Student: The target is the ferredoxin subunit of a non-heme iron oxygenase from an Elusimicrobiota bacterium, possibly just one domain of it.

Target sequence: MASKIKLAPESAIKEGQTYVYDVLENKKKVALRRLDGKIYAFEDRCSHDDGELASGPVLENCMIECPRHGARFNIKTGKVLRMPAVVDIETYPVNIKEGDVWIEMPADAG

Starting design, a 92-residue minibinder: GRSRRFVREMRRFMEEFLILARILYRNGELDNPEEVVEMNSEYLREFYPELSEEEIEFLADFMREVIAHAGSPEGDEVVERYKRLYERRFGR

A model of the two together, with the target as the first chain:
């Protein structure tokens, strides 16, 4: 069963900054990042070593680079792009409702 | 030549790169193979700075050949061959 979760006012999400939220009773961390005006939501967990991903730099073509060992992922799709990770990460649809950022978490997300 | 421990690290990189290449193939992310090679060469330089330029070129050739076989079982044999070649050329 999919869950819809309110994370923050849209106005709180500044361009080029990363915001991390604990969701599902602290079972999962979700990162929000605004790129060229649009907000993306992705799992704040590097699939290589389960470390935090969201503090890493965002590169060209919506890639984020894990700060621990340099694995890369596409923020829009979750696809793994560079060693040492070999597994995709989750991403979540974002909806702006009444000035707030909401995400959809698929069934079995947590 | 490289220590046995370092050779094991590079053999592990080769095994894991095949896993990545197969996932990239499945995900439709191999349209530009040289970009994949460049990205992973950058990773190698950053996280294994003791690698010589000769070793980086060797590993880039490895990555190109593995990518060429990402959709086939032949990739396993490519990995095994390059693991032996690496140890012979750069090992103690």

How does the design sit on the target?

Tutor: Structures and outcomes here are computed rather than measured, with each effect judged by scoring a modelled interface. The binder lays two helices against a mostly loop-built surface. Target residues in this discussion are numbered 63 and up, and binder residues lower.

From helix 1, F13, E16, F17 and L20 gather around the target's M83, while I19 and I23 touch V86. N27 and the loop residue E29 meet K79. From helix 2, M39 and E42 face R72, N40 and Y43 also reach M83, and F47 rests on H69 and G70. This design is the current lead until a variant beats it.

Student: What does M39E do in helix 2?

Tutor: It is predicted to weaken binding. Methionine lies against the target's R72 and R82, whereas glutamate keeps only the backbone hydrogen bond with R82. An acid might seem a natural partner for arginines, but no salt bridge appears. Their side chains also offer nonpolar surface, which methionine probably uses better.

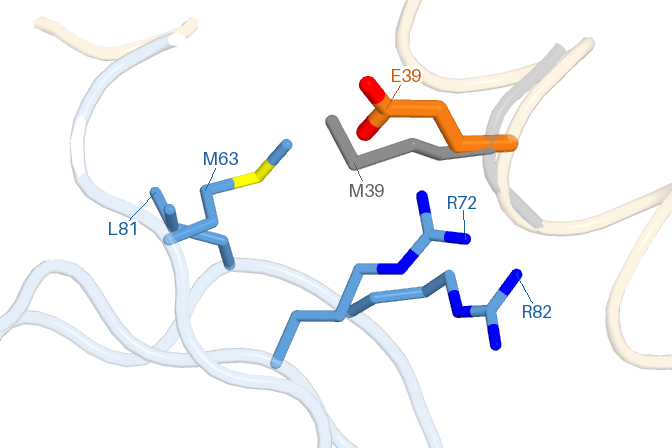
M39E near the target's R72 and R82, with the old side chain gray, the new one orange and target residues blue. Only one of the repeated predictions is pictured each time, with dashes for its possible hydrogen bonds; only those that persist from model to model count as bonds in the text.

Student: And Y43L, a turn further along?

Tutor: Computed binding drops sharply. Tyrosine covers the target's R82, M83 and P84. Leucine keeps R82 and M83 and reaches G70, but lets go of P84. Elsewhere, M39 gains the target's M63 and F17 loses M83. Aromatic rings often stack well on proline, so the missing ring is a plausible cause.

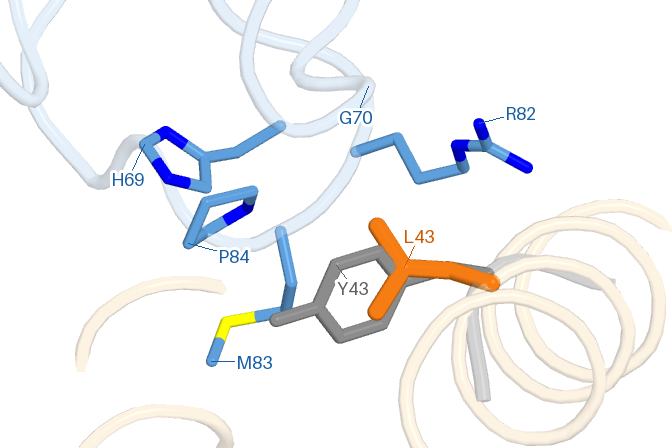
Y43L with the target's G70, R82, M83 and P84.

Student: How does L20V fare in helix 1?

Tutor: It is far inferior by the score. Leucine sits against the target's V80, R82 and M83, and with valine the binder has no reliable placement, so there are no new contacts to interpret. Being shorter and branched next to the backbone, valine may fail to fill the space.

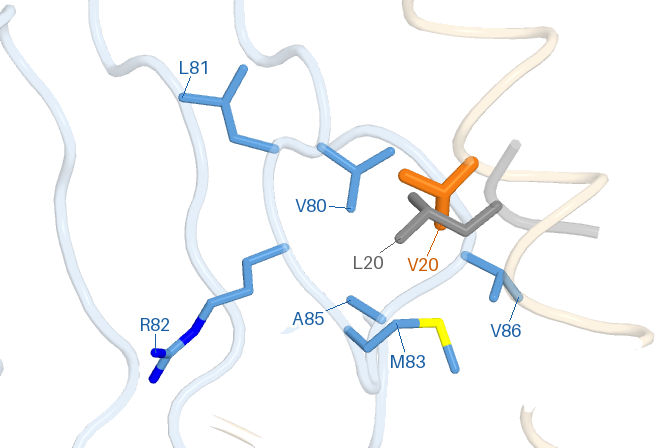
L20V beside the target's V80, R82 and M83.

Student: What about E42Y?

Tutor: That change is predicted to weaken binding greatly. Glutamate forms a salt bridge with the target's R72, while tyrosine merely grazes R82, and F17 comes away from M83. It seems the extra bulk cannot replace the charge pairing.

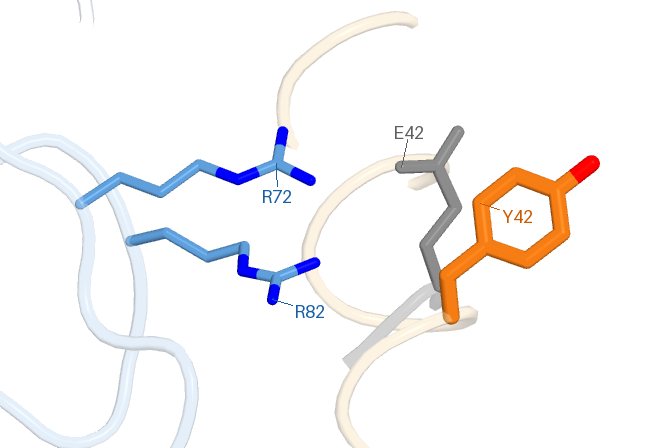
E42Y with the target's R72 and R82.

Student: Suppose position 43 takes a different ring, with Y43H.

Tutor: Computed binding goes down, though less than with leucine. Histidine keeps tyrosine's contacts with the target's R82, M83 and P84 and adds a hydrogen bond to the backbone of H69. The contacts alone don't explain the decline. Perhaps a smaller, more polar ring covers this patch less well.

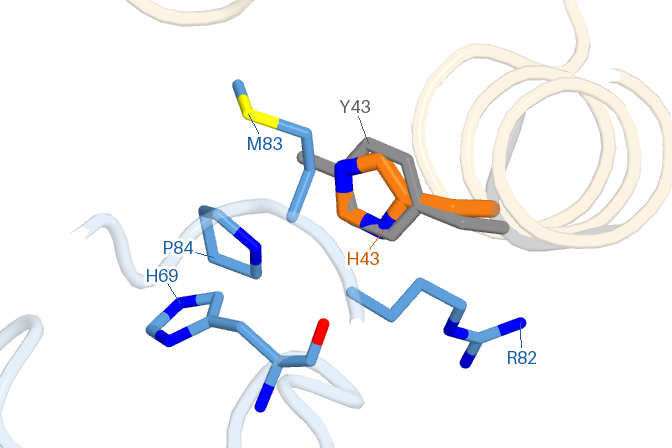
Y43H among the target's H69, R82, M83 and P84.

Student: And Y43Q?

Tutor: By the score it is much inferior, and the docking becomes uncertain. Glutamine can form hydrogen bonds but has no ring to lay over the target's M83 and P84, which fits the idea that tyrosine's broad face matters.

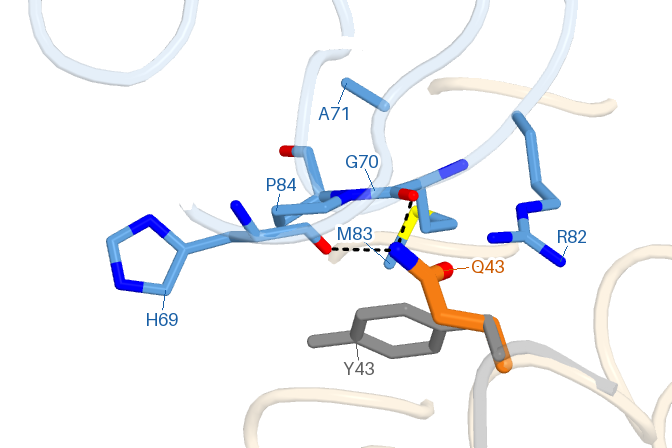
Y43Q near the target's H69, R82, M83 and P84.

Student: What happens with N27S, at the end of helix 1?

Tutor: Predicted binding weakens. Asparagine has a backbone hydrogen bond with the target's K79 and another hydrogen bond to D88. Serine still touches K79 but makes neither bond, probably for lack of reach. The E29 salt bridge to K79 goes too, as does F17's contact with M83.

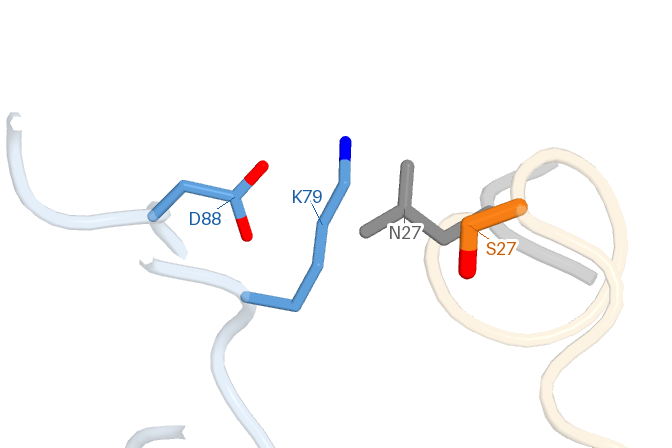
N27S with the target's K79 and D88.

Student: Does M39L, which keeps that position nonpolar, make a difference?

Tutor: Yes, it is inferior by the score. Leucine touches the target's M63 and R82 but gives up R72 and the backbone hydrogen bond. N40 gains R82, while F17 loses M83 and I23 loses V86. Since both glutamate and leucine fall short, methionine's long, flexible, nonpolar chain may simply fit best.

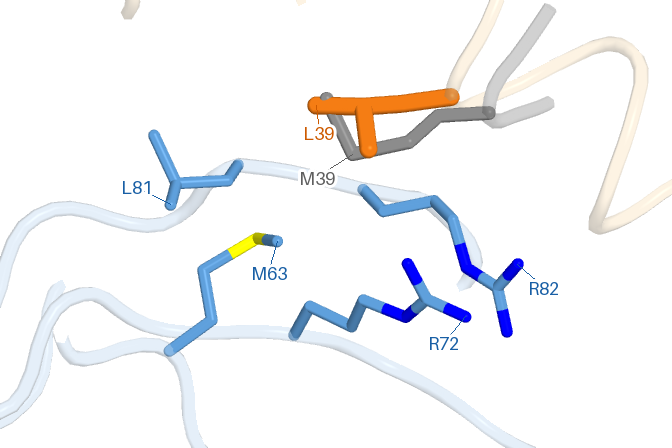
M39L beside the target's M63, R72 and R82.

Student: How about an acid at position 43, Y43D?

Tutor: Computed binding falls a long way, and no dependable arrangement emerges. Although the target's R82 is close, aspartate is short and charged, and is presumably a poor cover for M83 and P84.

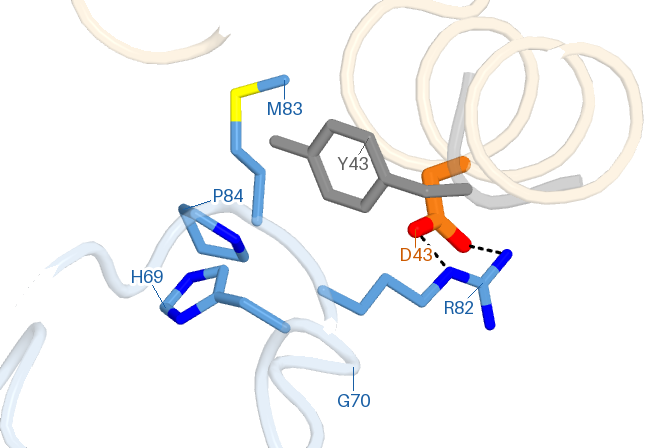
Y43D near the target's R82, M83 and P84.

Student: What does F47L do, further along helix 2?

Tutor: It is predicted to weaken binding severely. Phenylalanine rests on the target's H69 and G70, but with leucine the complex cannot be modelled with confidence. Leucine's shorter, forked side chain may not extend far enough toward that loop.

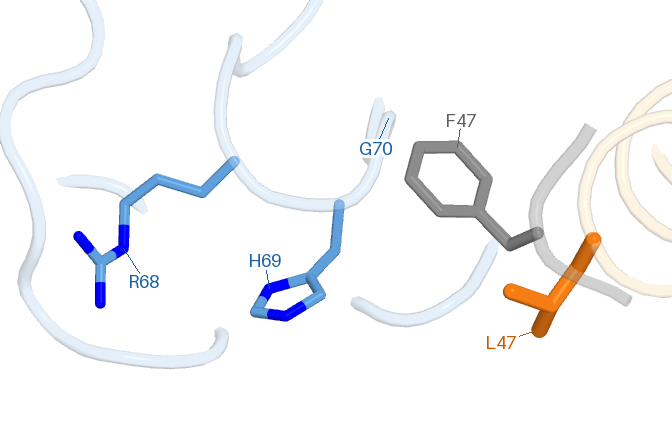
F47L with the target's R68, H69 and G70.

Student: And the opposite swap in helix 1, L20F?

Tutor: This one is predicted to strengthen binding, and it becomes the current lead. Phenylalanine keeps leucine's contacts with the target's V80, R82 and M83 and adds L81. E16 eases away from M83 and I23 from V86, but the larger ring appears to more than compensate by covering this stretch more fully.

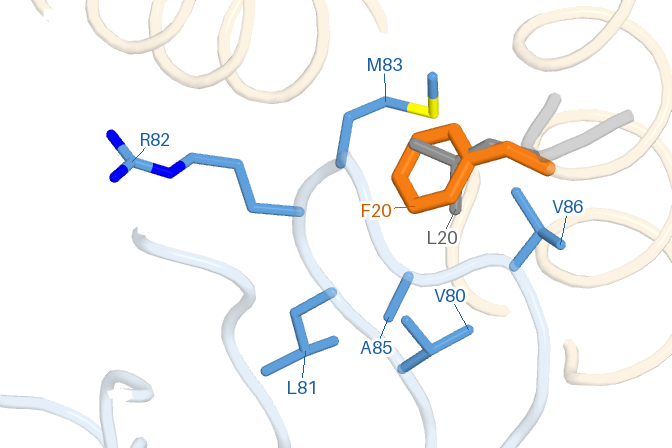
L20F against the target's V80, L81, R82 and M83.

Student: With F20 in place, what does F47M do?

Tutor: Computed binding is about unchanged, so the lead keeps F47. Methionine holds on to the target's H69 without touching G70. A ring is apparently not essential here, and reach may matter more, although leucine was tried before F20 arrived, so the comparison is imperfect.

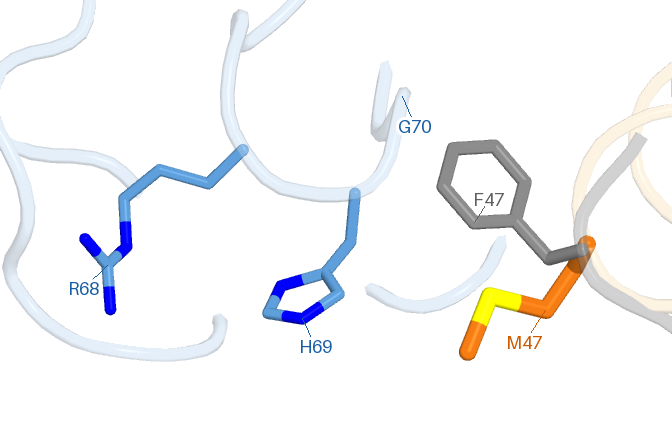
F47M next to the target's H69 and G70.

Student: What about F20I?

Tutor: The variant is far inferior by the score. Phenylalanine spans the target's V80 through M83, whereas isoleucine leaves the binder's position in doubt. Like valine, it branches right beside the backbone, which suggests that shape counts here as well as hydrophobicity.

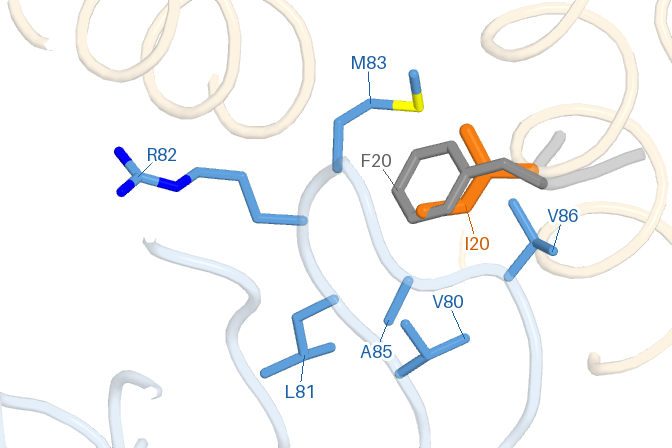
F20I near the target's V80, L81, R82 and M83.

Student: How does N40Q do in helix 2?

Tutor: Computed binding goes down. Both amides touch the target's M83 and hydrogen-bond to its backbone, so the visible differences lie elsewhere: F20 gains V86, and Y43 loses M83. Glutamine's extra carbon may nudge the neighbouring packing out of place.

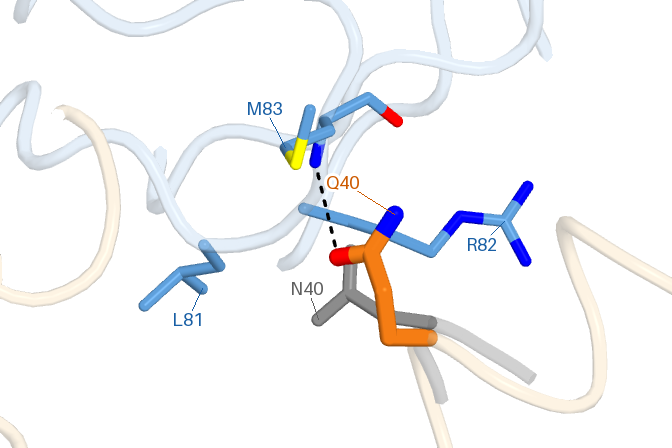
N40Q with the target's L81, R82 and M83.

Student: And I23T, in helix 1?

Tutor: It is superior by the score and joins F20 in the current lead. In the previous lead, isoleucine only skims the target's V80, V86 and D88. Threonine settles against V80 and hydrogen-bonds to the backbone of V86. F20 also gains V86, while E29 loses L81 and M39 loses R72. Loops often leave backbone groups available for bonding, and a small hydroxyl side chain probably serves this one better than loosely fitting hydrocarbon.

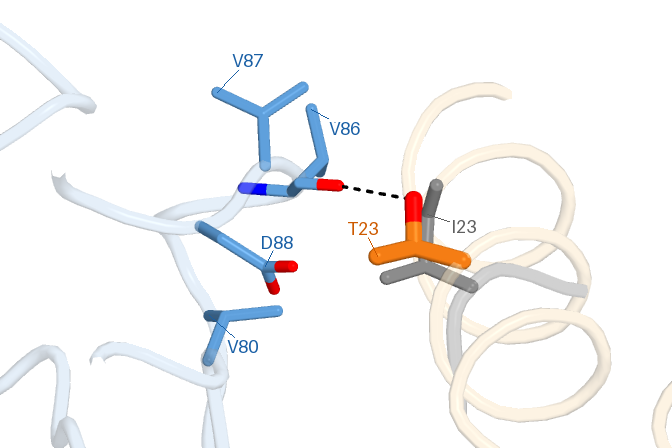
I23T beside the target's V80, V86 and D88.

Student: What comes of E16D on that background?

Tutor: Predicted binding stays much the same, and the lead retains E16. Either acid only brushes the target's M83 and V86, so shortening the side chain has little to disturb.

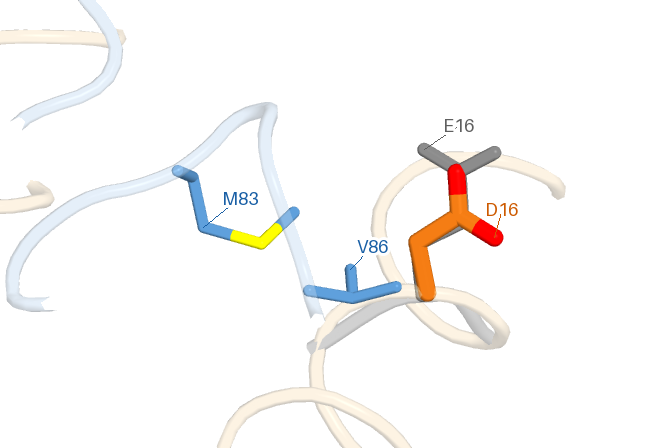
E16D with the target's M83 and V86.

Student: How does F20W compare?

Tutor: Computed binding goes down steeply, with no trustworthy placement of the binder. Phenylalanine now touches the target's V80 through M83 as well as V86. Tryptophan's double ring may be too large for a space bounded so closely.

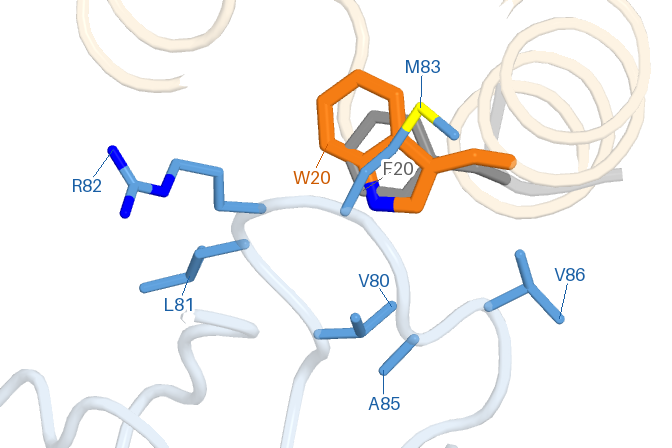
F20W among the target's V80, L81, R82, M83 and V86.

Student: And F20K?

Tutor: Lysine is predicted to weaken binding drastically, and again the fit is unresolved. It would put a positive charge into a largely nonpolar patch beside the target's R82, which is likely to be costly.

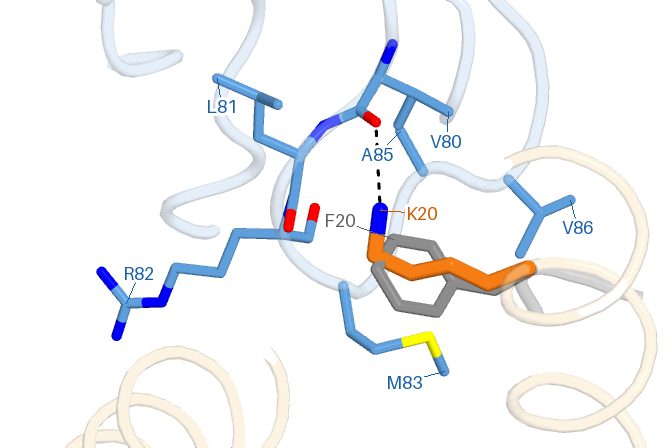
F20K near the target's V80, R82, M83 and V86.

Student: So which design comes out best overall?

Tutor: The one carrying L20F/I23T. It is far superior to the start by the score, and its interface is modelled with confidence.

Final sequence: GRSRRFVREMRRFMEEFLIFARTLYRNGELDNPEEVVEMNSEYLREFYPELSEEEIEFLADFMREVIAHAGSPEGDEVVERYKRLYERRFGR

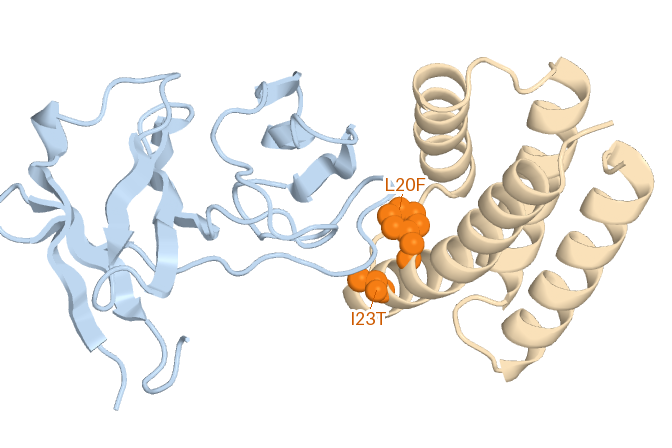
The whole final complex, with the target pale blue, the binder pale orange and the side chains that differ from the start as orange spheres.

Student: What does this target want from a binder?

Tutor: The predictions favor close, well-shaped coverage of the target's loop from V80 to V86. Binder position 20 is central, with phenylalanine preferred and leucine workable. Avoid valine, isoleucine, tryptophan and lysine there. Position 43 favors tyrosine over the target's R82, M83 and P84, with histidine a step down and leucine, glutamine and aspartate much poorer. Position 39 favors methionine over leucine or glutamate, and position 47 takes phenylalanine or methionine against H69, with leucine best avoided. F13, F17, I19 and L24 add nonpolar contacts, though no variant tests them.

Around that packing, the predictions favor polar groups of the right length: threonine at 23 for the backbone of V86, asparagine rather than glutamine at 40 for the backbone of M83, and asparagine rather than serine at 27 for K79 and D88. Glutamate at 42, which pairs with both R72 and R82 in the final model, is worth keeping, while position 16 accepts either acid. A nearby arginine is not reason enough to add an acid, though, where a binder side chain already lies flat against the target.